# Shaping a minibinder against a prevent-host-death protein

The C-terminal region of the prevent-host-death protein from an Actinomycetes bacterium mixes greasy side chains with charged ones, many of them acidic. A binder has to cover the nonpolar groups without leaving the neighboring charges and backbone amides cut off from both water and hydrogen-bond partners.

The target sequence, which may be a single domain, is: MSRITVTIPSSDLSRNPAKAFGLAEESPVRLTRRDGQDLVLMSEQDDNAREELLRLAAELIAVAVDDQGTLVERMVQRFSWMLALDEKAQVACTADLIRSARASFSTGARPLLLSTLDSWRETAEAIALGLDKVPVDWLDEPERVERP

The starting design, a 94-residue minibinder, is: MKKKIKNTVKKIVRFLAKLALKYGRPIGRLVRIRYGILRELKESPNDEKKINKIVDIVEDYLEEKGLSSFISEDDVKELVNFIVKTIKKVFKEK

Structure prediction before any mutation:
Amino acid sequence: MSRITVTIPSSDLSRNPAKAFGLAEESPVRLTRRDGQDLVLMSEQDDNAREELLRLAAELIAVAVDDQGTLVERMVQRFSWMLALDEKAQVACTADLIRSARASFSTGARPLLLSTLDSWRETAEAIALGLDKVPVDWLDEPERVERP
Amino acid sequence: MKKKIKNTVKKIVRFLAKLALKYGRPIGRLVRIRYGILRELKESPNDEKKINKIVDIVEDYLEEKGLSSFISEDDVKELVNFIVKTIKKVFKEK
Repeated sequence: MSRITVTIPSSDLSRNPAKAFGLAEESPVRLTRRDGQDLVLMSEQDDNAREELLRLAAELIAVAVDDQGTLVERMVQRFSWMLALDEKAQVACTADLIRSARASFSTGARPLLLSTLDSWRETAEAIALGLDKVPVDWLDEPERVERP
Repeated sequence: MKKKIKNTVKKIVRFLAKLALKYGRPIGRLVRIRYGILRELKESPNDEKKINKIVDIVEDYLEEKGLSSFISEDDVKELVNFIVKTIKKVFKEK
């Protein structure tokens, strides 16, 4: 969620690594250096979330520049899990994703887009769980299913 | 029996997701509610207790998601009836 909100000198990291690590687990930390560029210390989870957000932004741009079909149809092509949603839900999902993307980039509330996406994907997957499209990993394992 | 329990959890979660979609809302954190329902199906001693605890879990979830004030009384009754029927059909306890 958070942008960089804390700045510490690199000497603080050397002097007390556990404190610096604790700060970085809460939000990214800027490290200043006497003779070098500022660095950023962040959790792997935060780094992955930043990469996912950039990838989502690229997908949304691709939808926006595409001129084939309706907006909802283009969204479903990019986010195929939306096929489990009916047409009204597809429209609502599209509107929510666009609104949350605007909020995420204009205010820096970046997790809003990711959490909105996750909620809609989980909903679509729950709808699909009653279908035979759920992976059946135990049937593909070497262990035989006792029922047959 | 474990397969029947997993299928029961899927049915309840799917019904809940469809209900939320009727009101244009997604639901999230389904992993947590699935584990709660699974736990009560496995551990509660009889159908009545399974039903009561699972209804409580689902109602608490709807309140947490801000859906409880929007959902009609008829839809809540349908949700509860679905949970009752599904559990009684699977476990056949009298």

All structures and effects described here are a model's predictions, plausible but untested by experiment.

At the start, R14, A17 and K18 on the binder's helix 1 gather around target I127, while L21 rests against target L85, A89, W120, T123 and I127. In the following loop, P26 lies on target S119 and W120. The binder's backbone forms hydrogen bonds from I27 to target T123, and from R29 and L30, where helix 2 begins, to target E122. Each step mutates the working design, meaning the best binder so far.

## Step 1: P26W/L30D

P26W/L30D is predicted to weaken binding sharply. The model finds no reliable placement for this variant, so explanations must come from the old contacts. Tryptophan may be too large for proline's place on target S119 and W120, and aspartate would put a negative charge beside target E122. Neither mutation is kept.

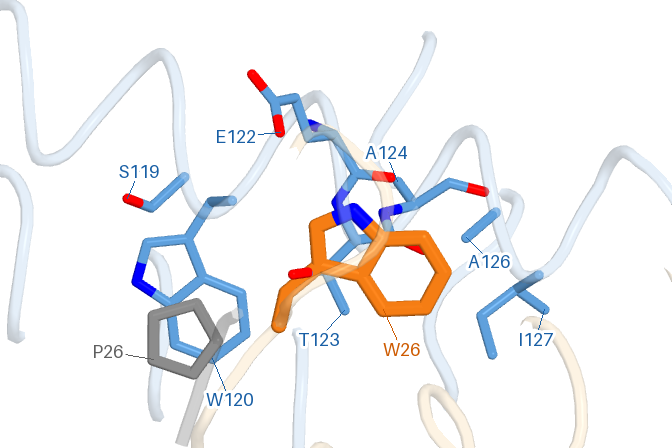
P26W overlaid on the earlier pose near target S119 and W120, with the old side chain gray, the new one orange and target residues blue. Dashes in these pictures mark polar contacts in a single prediction; the text counts only contacts that most of the models share.

## Step 2: K3R/A17M/I27T

With K3R/A17M/I27T, predicted binding is much weaker, and the working design stands. No clear complex forms. Binder K3 has no lasting target contact, whereas A17 sits against target I127, where methionine needs more room. Threonine could retain position 27's backbone bond to target T123, but offers less nonpolar bulk to support the loop.

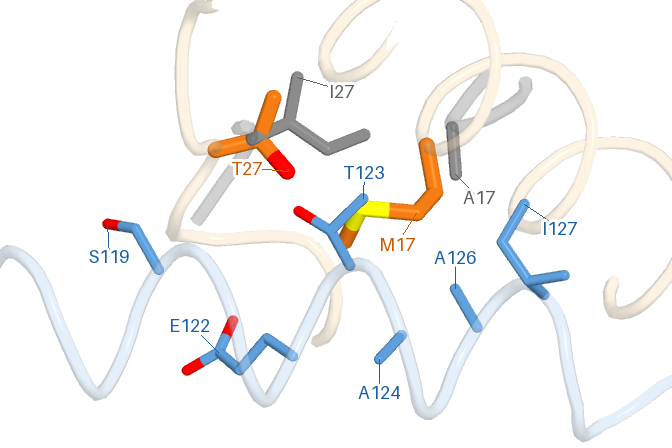
I27T and A17M on the earlier pose, near target T123 and I127.

## Step 3: K10S/R25Y/L30H

K10S/R25Y/L30H is expected to weaken binding greatly and is dropped. Its position on the target is uncertain. Beforehand, binder K10 only grazes target L129 and V134, and R25 brushes target W120. L30 has the firmer contact, against target E122, so a more polar histidine there is one plausible cause.

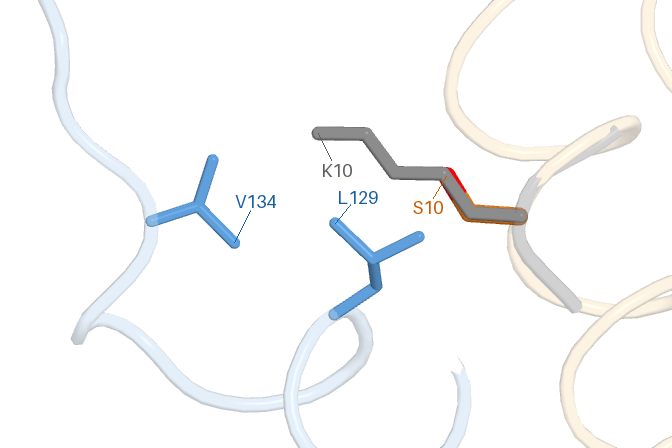
K10S on the earlier pose, with target L129 and V134.

## Step 4: L21F/R25K/L30E

A large loss of predicted binding follows L21F/R25K/L30E, which is set aside. The variant has no dependable bound arrangement. Glutamate at 30 may repel target E122, and a rigid phenyl ring may not fit leucine's seat by target A89 and W120. Lysine preserves the charge at 25 but loses arginine's flat, hydrogen-bonding tip.

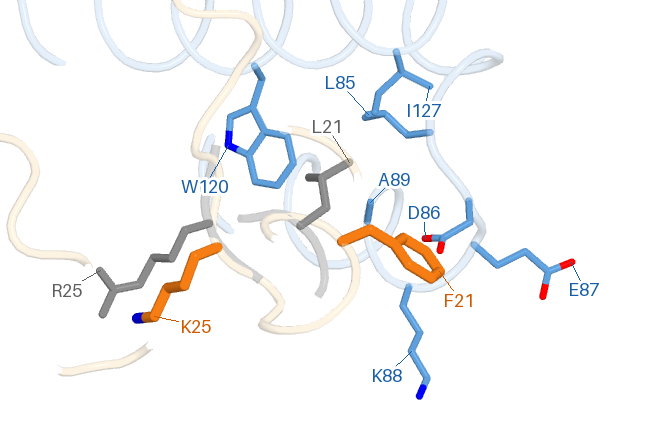
L21F and R25K on the earlier pose, near target L85, A89 and W120.

## Step 5: L21F/R29E

L21F/R29E is also predicted to weaken binding severely, so it is not carried forward. The model cannot place it with confidence. Phenylalanine again comes with a new acid, which keeps its own effect hidden. Although binder R29 bonds to target E122 through its backbone, reversing the side chain's charge near that glutamate could still be costly.

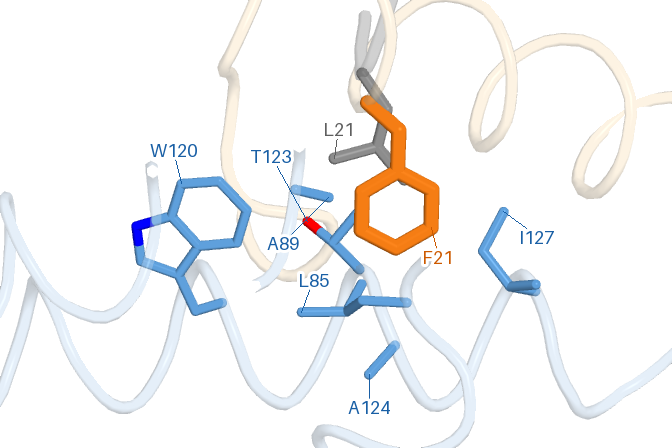
L21F on the earlier pose, among target A89, W120, T123 and I127.

## Step 6: L21M/R29A

For L21M/R29A, computed binding weakens steeply, and the pair is discarded. These chemically milder changes still leave no settled complex. Methionine is nonpolar but more flexible than leucine, and may fill the patch between target L85 and I127 less well. Alanine removes a positive charge that may complement target E122.

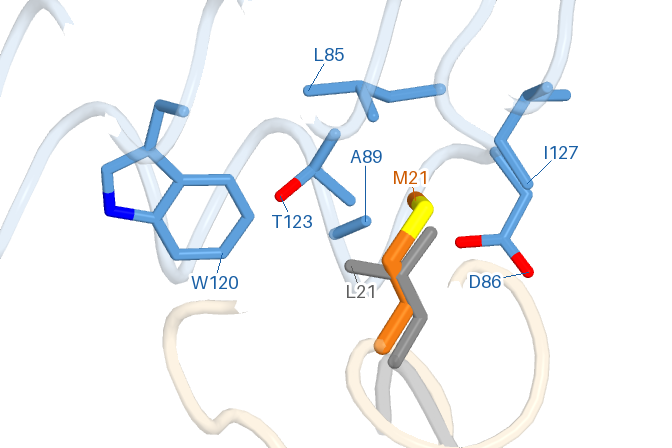
L21M on the earlier pose, near target L85, W120 and I127.

## Step 7: R25Q/P26L

R25Q/P26L weakens predicted binding by a wide margin and is rejected. The binding geometry becomes uncertain. Proline both touches target S119 and W120 and restricts its own backbone, so leucine may loosen the loop that presents hydrogen bonds to the target. Glutamine simultaneously removes the charge next door.

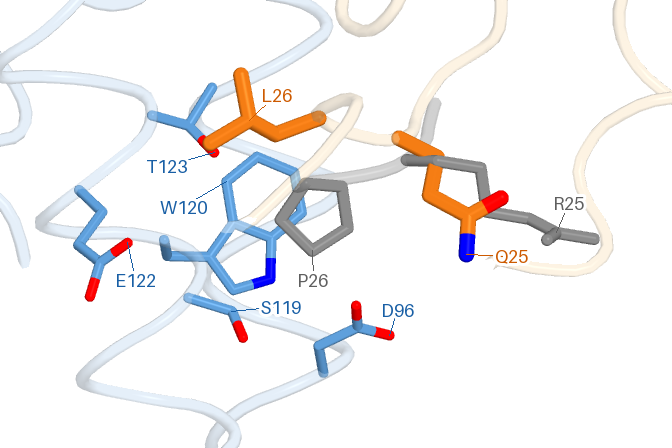
P26L and R25Q on the earlier pose, with target D96, S119 and W120.

## Step 8: K3D/R25M

The model predicts far weaker binding for K3D/R25M, leaving the starting sequence as the working design. No convincing complex emerges, which the old contacts do not explain: K3 has no steady partner and R25 only skims target W120. Both mutations reduce the binder's positive charge, which might matter against an acidic surface.

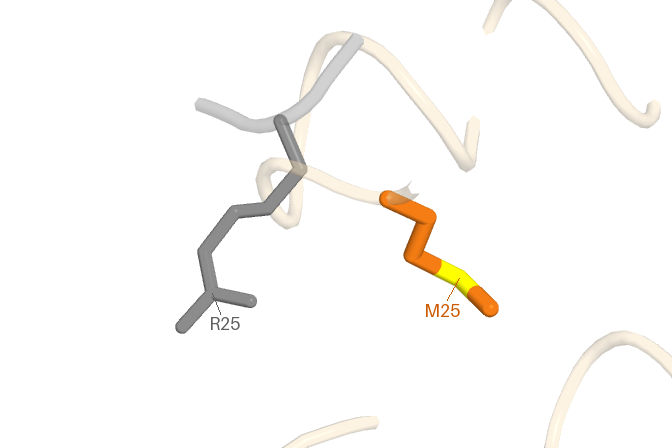
R25M on the earlier pose, with no target residue near enough to draw.

## Step 9: K3F/L21K/L30Q

K3F/L21K/L30Q is predicted to weaken binding heavily and is not retained. Again the binder has no reliable placement. Lysine would bring a charge into the largely nonpolar patch around target W120 and I127, where shedding its water is expensive. Glutamine makes position 30 polar, while phenylalanine adds a greasy group outside the old interface.

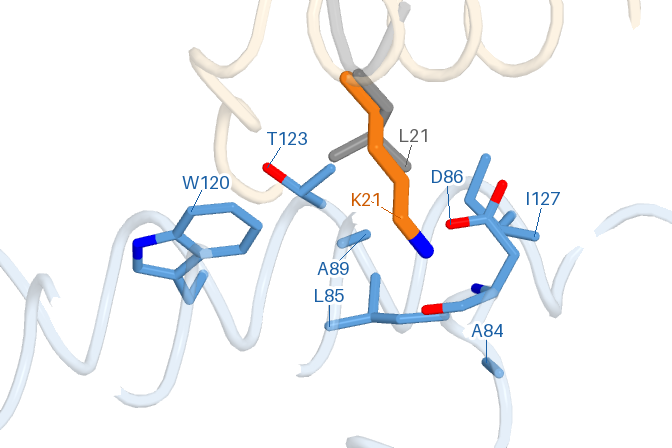
L21K on the earlier pose, near target L85, A89, W120 and I127.

## Step 10: I27L/N81S/K88R

I27L/N81S/K88R is predicted to strengthen binding, and all three mutations enter the working design. L27 keeps the backbone hydrogen bond to target T123. The new contacts lie along the target's C-terminal tail. On helix 4, where N81 had no steady partner, S81 rests against target R144 and V145 and hydrogen-bonds to the V145 backbone. Binder position 88, previously free, now grazes target P148.

Unchanged residues join in: N52 on helix 3 hydrogen-bonds to target R147, and binder D74 forms a salt bridge with target R144. Holding the tail probably explains the gain, though no single mutation can be credited.

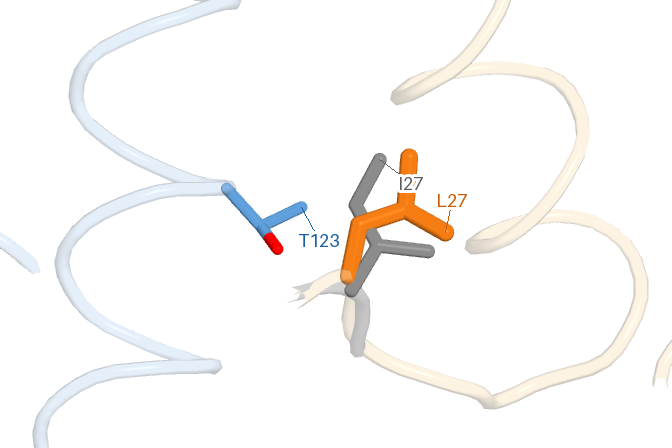
I27L beside target T123, with the old binder laid onto the new pose.

## Step 11: L30K/N52W

L30K/N52W brings a large drop in expected binding, so the design from step 10 stays. The modelled complex is unreliable. N52 bonds to target R147 through both backbone and side chain, and a bulky indole cannot accept a hydrogen bond as asparagine's amide does. Lysine at 30 might seem suited to target E122, but any attraction fails to rescue the pair.

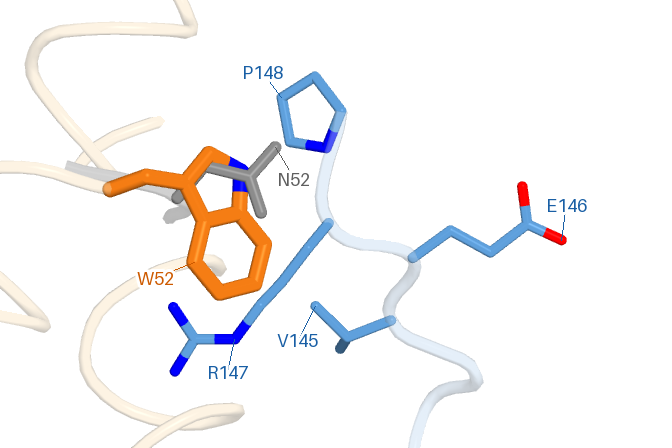
N52W with target V145, E146, R147 and P148.

## Step 12: P26L/G28N/R34M

Binding is predicted to weaken drastically with P26L/G28N/R34M, and none is kept. The variant lacks a well-defined pose. Binder G28 only brushes target S119 and E122, as R34 on helix 2 does target A126. Replacing both a rigid proline and a glycine, which permits unusual backbone angles, may reshape the loop.

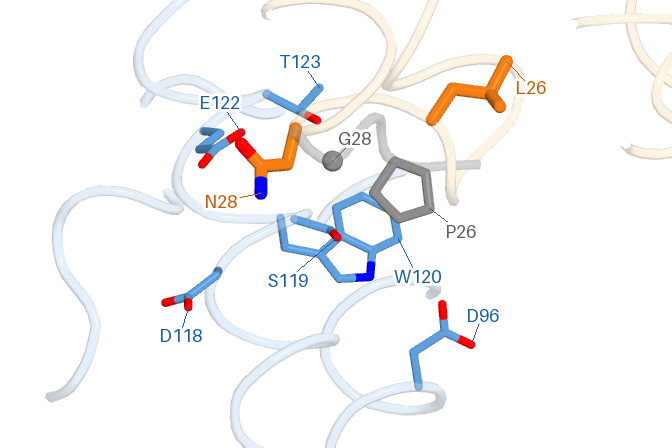
P26L and G28N on the earlier pose, near target S119, W120 and E122.

## Step 13: A17L/L30W

A17L/L30W strengthens predicted binding and becomes part of the working design. Where alanine reached only target I127, L17 also meets L131 and D132. Where L30 lay against target E122 alone, W30 spreads across E122, A126, L129 and L131. The hydrogen bond changes too: the one from the binder's backbone gives way to one from the indole to the E122 backbone.

Nearby, binder K10 gains contact with target L131, and R14 bonds to the backbone of target D132. Some packing is lost, between R14 and target G130, K18 and target I127, and L21 and target T123. Broader nonpolar burial around target L131 likely outweighs this, and both mutations take part in it.

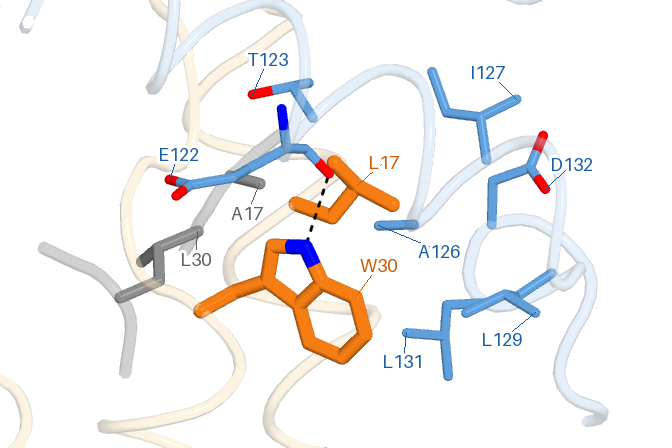
L30W and A17L with target E122, A126, I127, L129, L131 and D132.

## Step 14: L21D/S81W

L21D/S81W is expected to weaken binding markedly and is abandoned. No trustworthy pose remains. By now L21 touches the target only lightly, but aspartate would still put a charge near target W120 and I127. Tryptophan at 81 may crowd target R144 and V145, and it removes the hydroxyl that bonds to the tail's backbone.

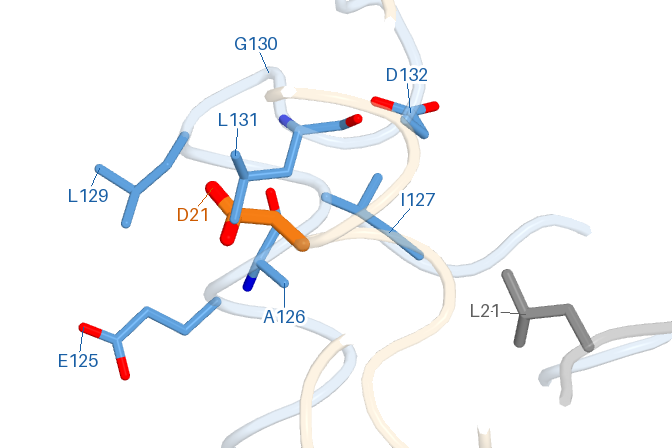
L21D on the earlier pose, with target A126, I127 and L131.

## Step 15: W30L/S81N

The double reversion W30L/S81N is predicted to weaken binding greatly, so W30 and S81 stay. Here the new contacts can be compared directly. L30 returns to touching only target E122, giving up A126, L129 and L131. N81 makes the same contacts as serine, so these do not strictly require a hydroxyl.

That points toward W30 as the larger loss, without isolating it. Binder D74 and K77 also disengage from target R144, while binder F82 gains contact with target W138.

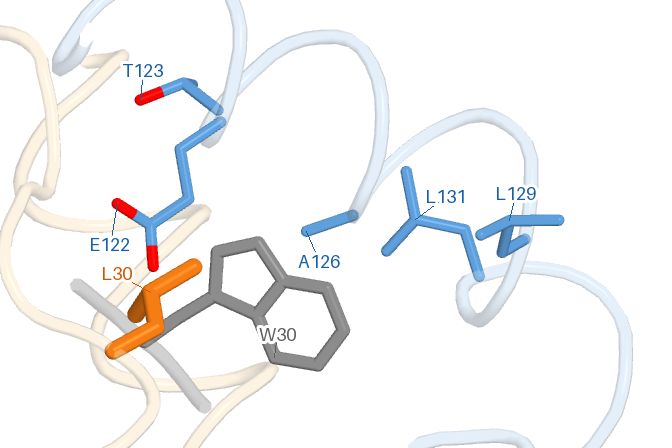
W30L with target E122, A126, L129 and L131.

## Step 16: P26F/K77Y/K85L

Much weaker binding is computed for P26F/K77Y/K85L, and the working design is unchanged. The model cannot settle on a complex. Tyrosine would relieve the like-charge pairing of binder K77 with target R144. However, K85, also on helix 4, lies along target L139, E141 and V145 and donates hydrogen bonds to the backbone of E141 and E143, which leucine's side chain cannot do. Losing the loop's proline is another possible cause.

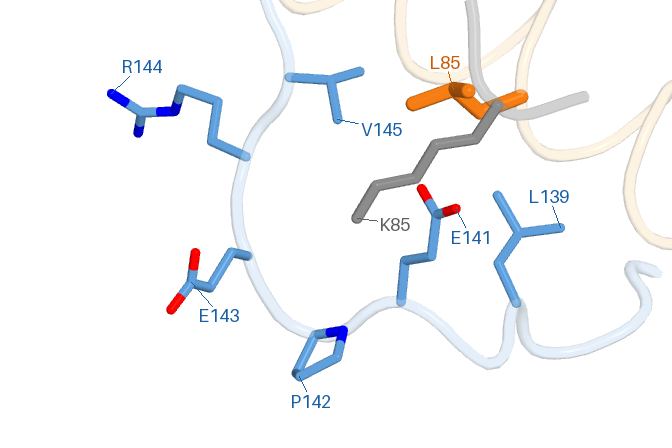
K85L on the earlier pose, near target L139, E141, E143 and V145.

## Step 17: R14H/L17K

R14H/L17K is predicted to weaken binding substantially and is not adopted. Its bound position is unresolved. In the working design, R14 stretches along target L131, D132, V134 and V136, bonding to the backbone of D132 and V134. Histidine is probably too short to do the same. Lysine at 17 could approach target D132, but would bring a charge against target I127 and L131.

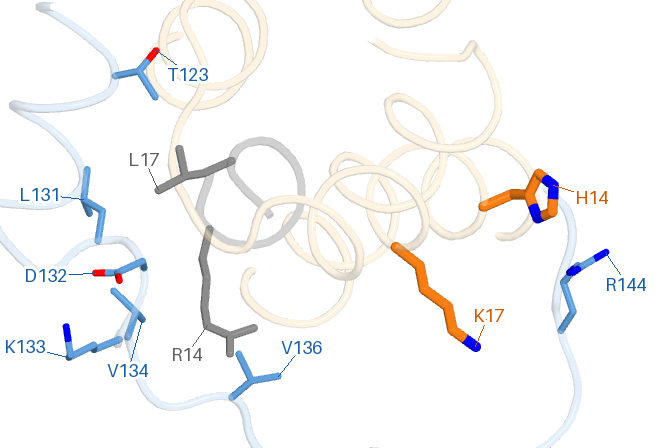
R14H and L17K on the earlier pose, near target L131, D132, V134 and V136.

## The resulting design

The best design is the one from step 13, carrying A17L/I27L/L30W/N81S/K88R, and it is predicted to bind far more strongly than the start.

Its sequence is: MKKKIKNTVKKIVRFLLKLALKYGRPLGRWVRIRYGILRELKESPNDEKKINKIVDIVEDYLEEKGLSSFISEDDVKELVSFIVKTIRKVFKEK

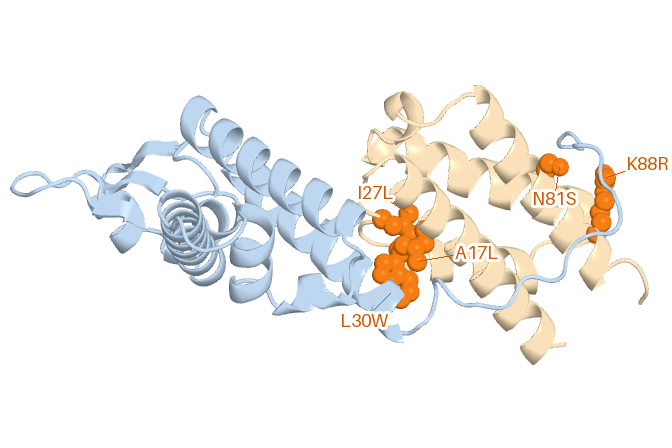
The whole final complex, with the target pale blue, the binder pale orange and side chains that differ from the start as orange spheres.

## What this target wants from a binder

The predictions favor a binder that holds both the target's helix around E122 and its extended tail. At the helix, they favor substantial nonpolar side chains at binder positions 17 and 30, here leucine and tryptophan, covering target A126, I127, L129 and L131. The intervening loop does best with P26 against target W120 and its backbone bonded to target E122 and T123. Binder R25 ends up in a salt bridge with target D96, though close to the like charge of target R99.

Along the tail, the favored side chains bond to the target's exposed backbone: long donors at R14 and K85, and a small polar residue at 81. Acids meet the tail's arginines, with binder D74 and E78 at target R144, and binder D56 and E59, aided by N52, at target R147.

The predictions discourage replacing P26, putting charged or strongly polar residues at 17, 21 or 30, adding bulky rings at 52 or 81, and removing the loop's arginines. Because every step changes several residues, these preferences describe combinations more securely than any single mutation.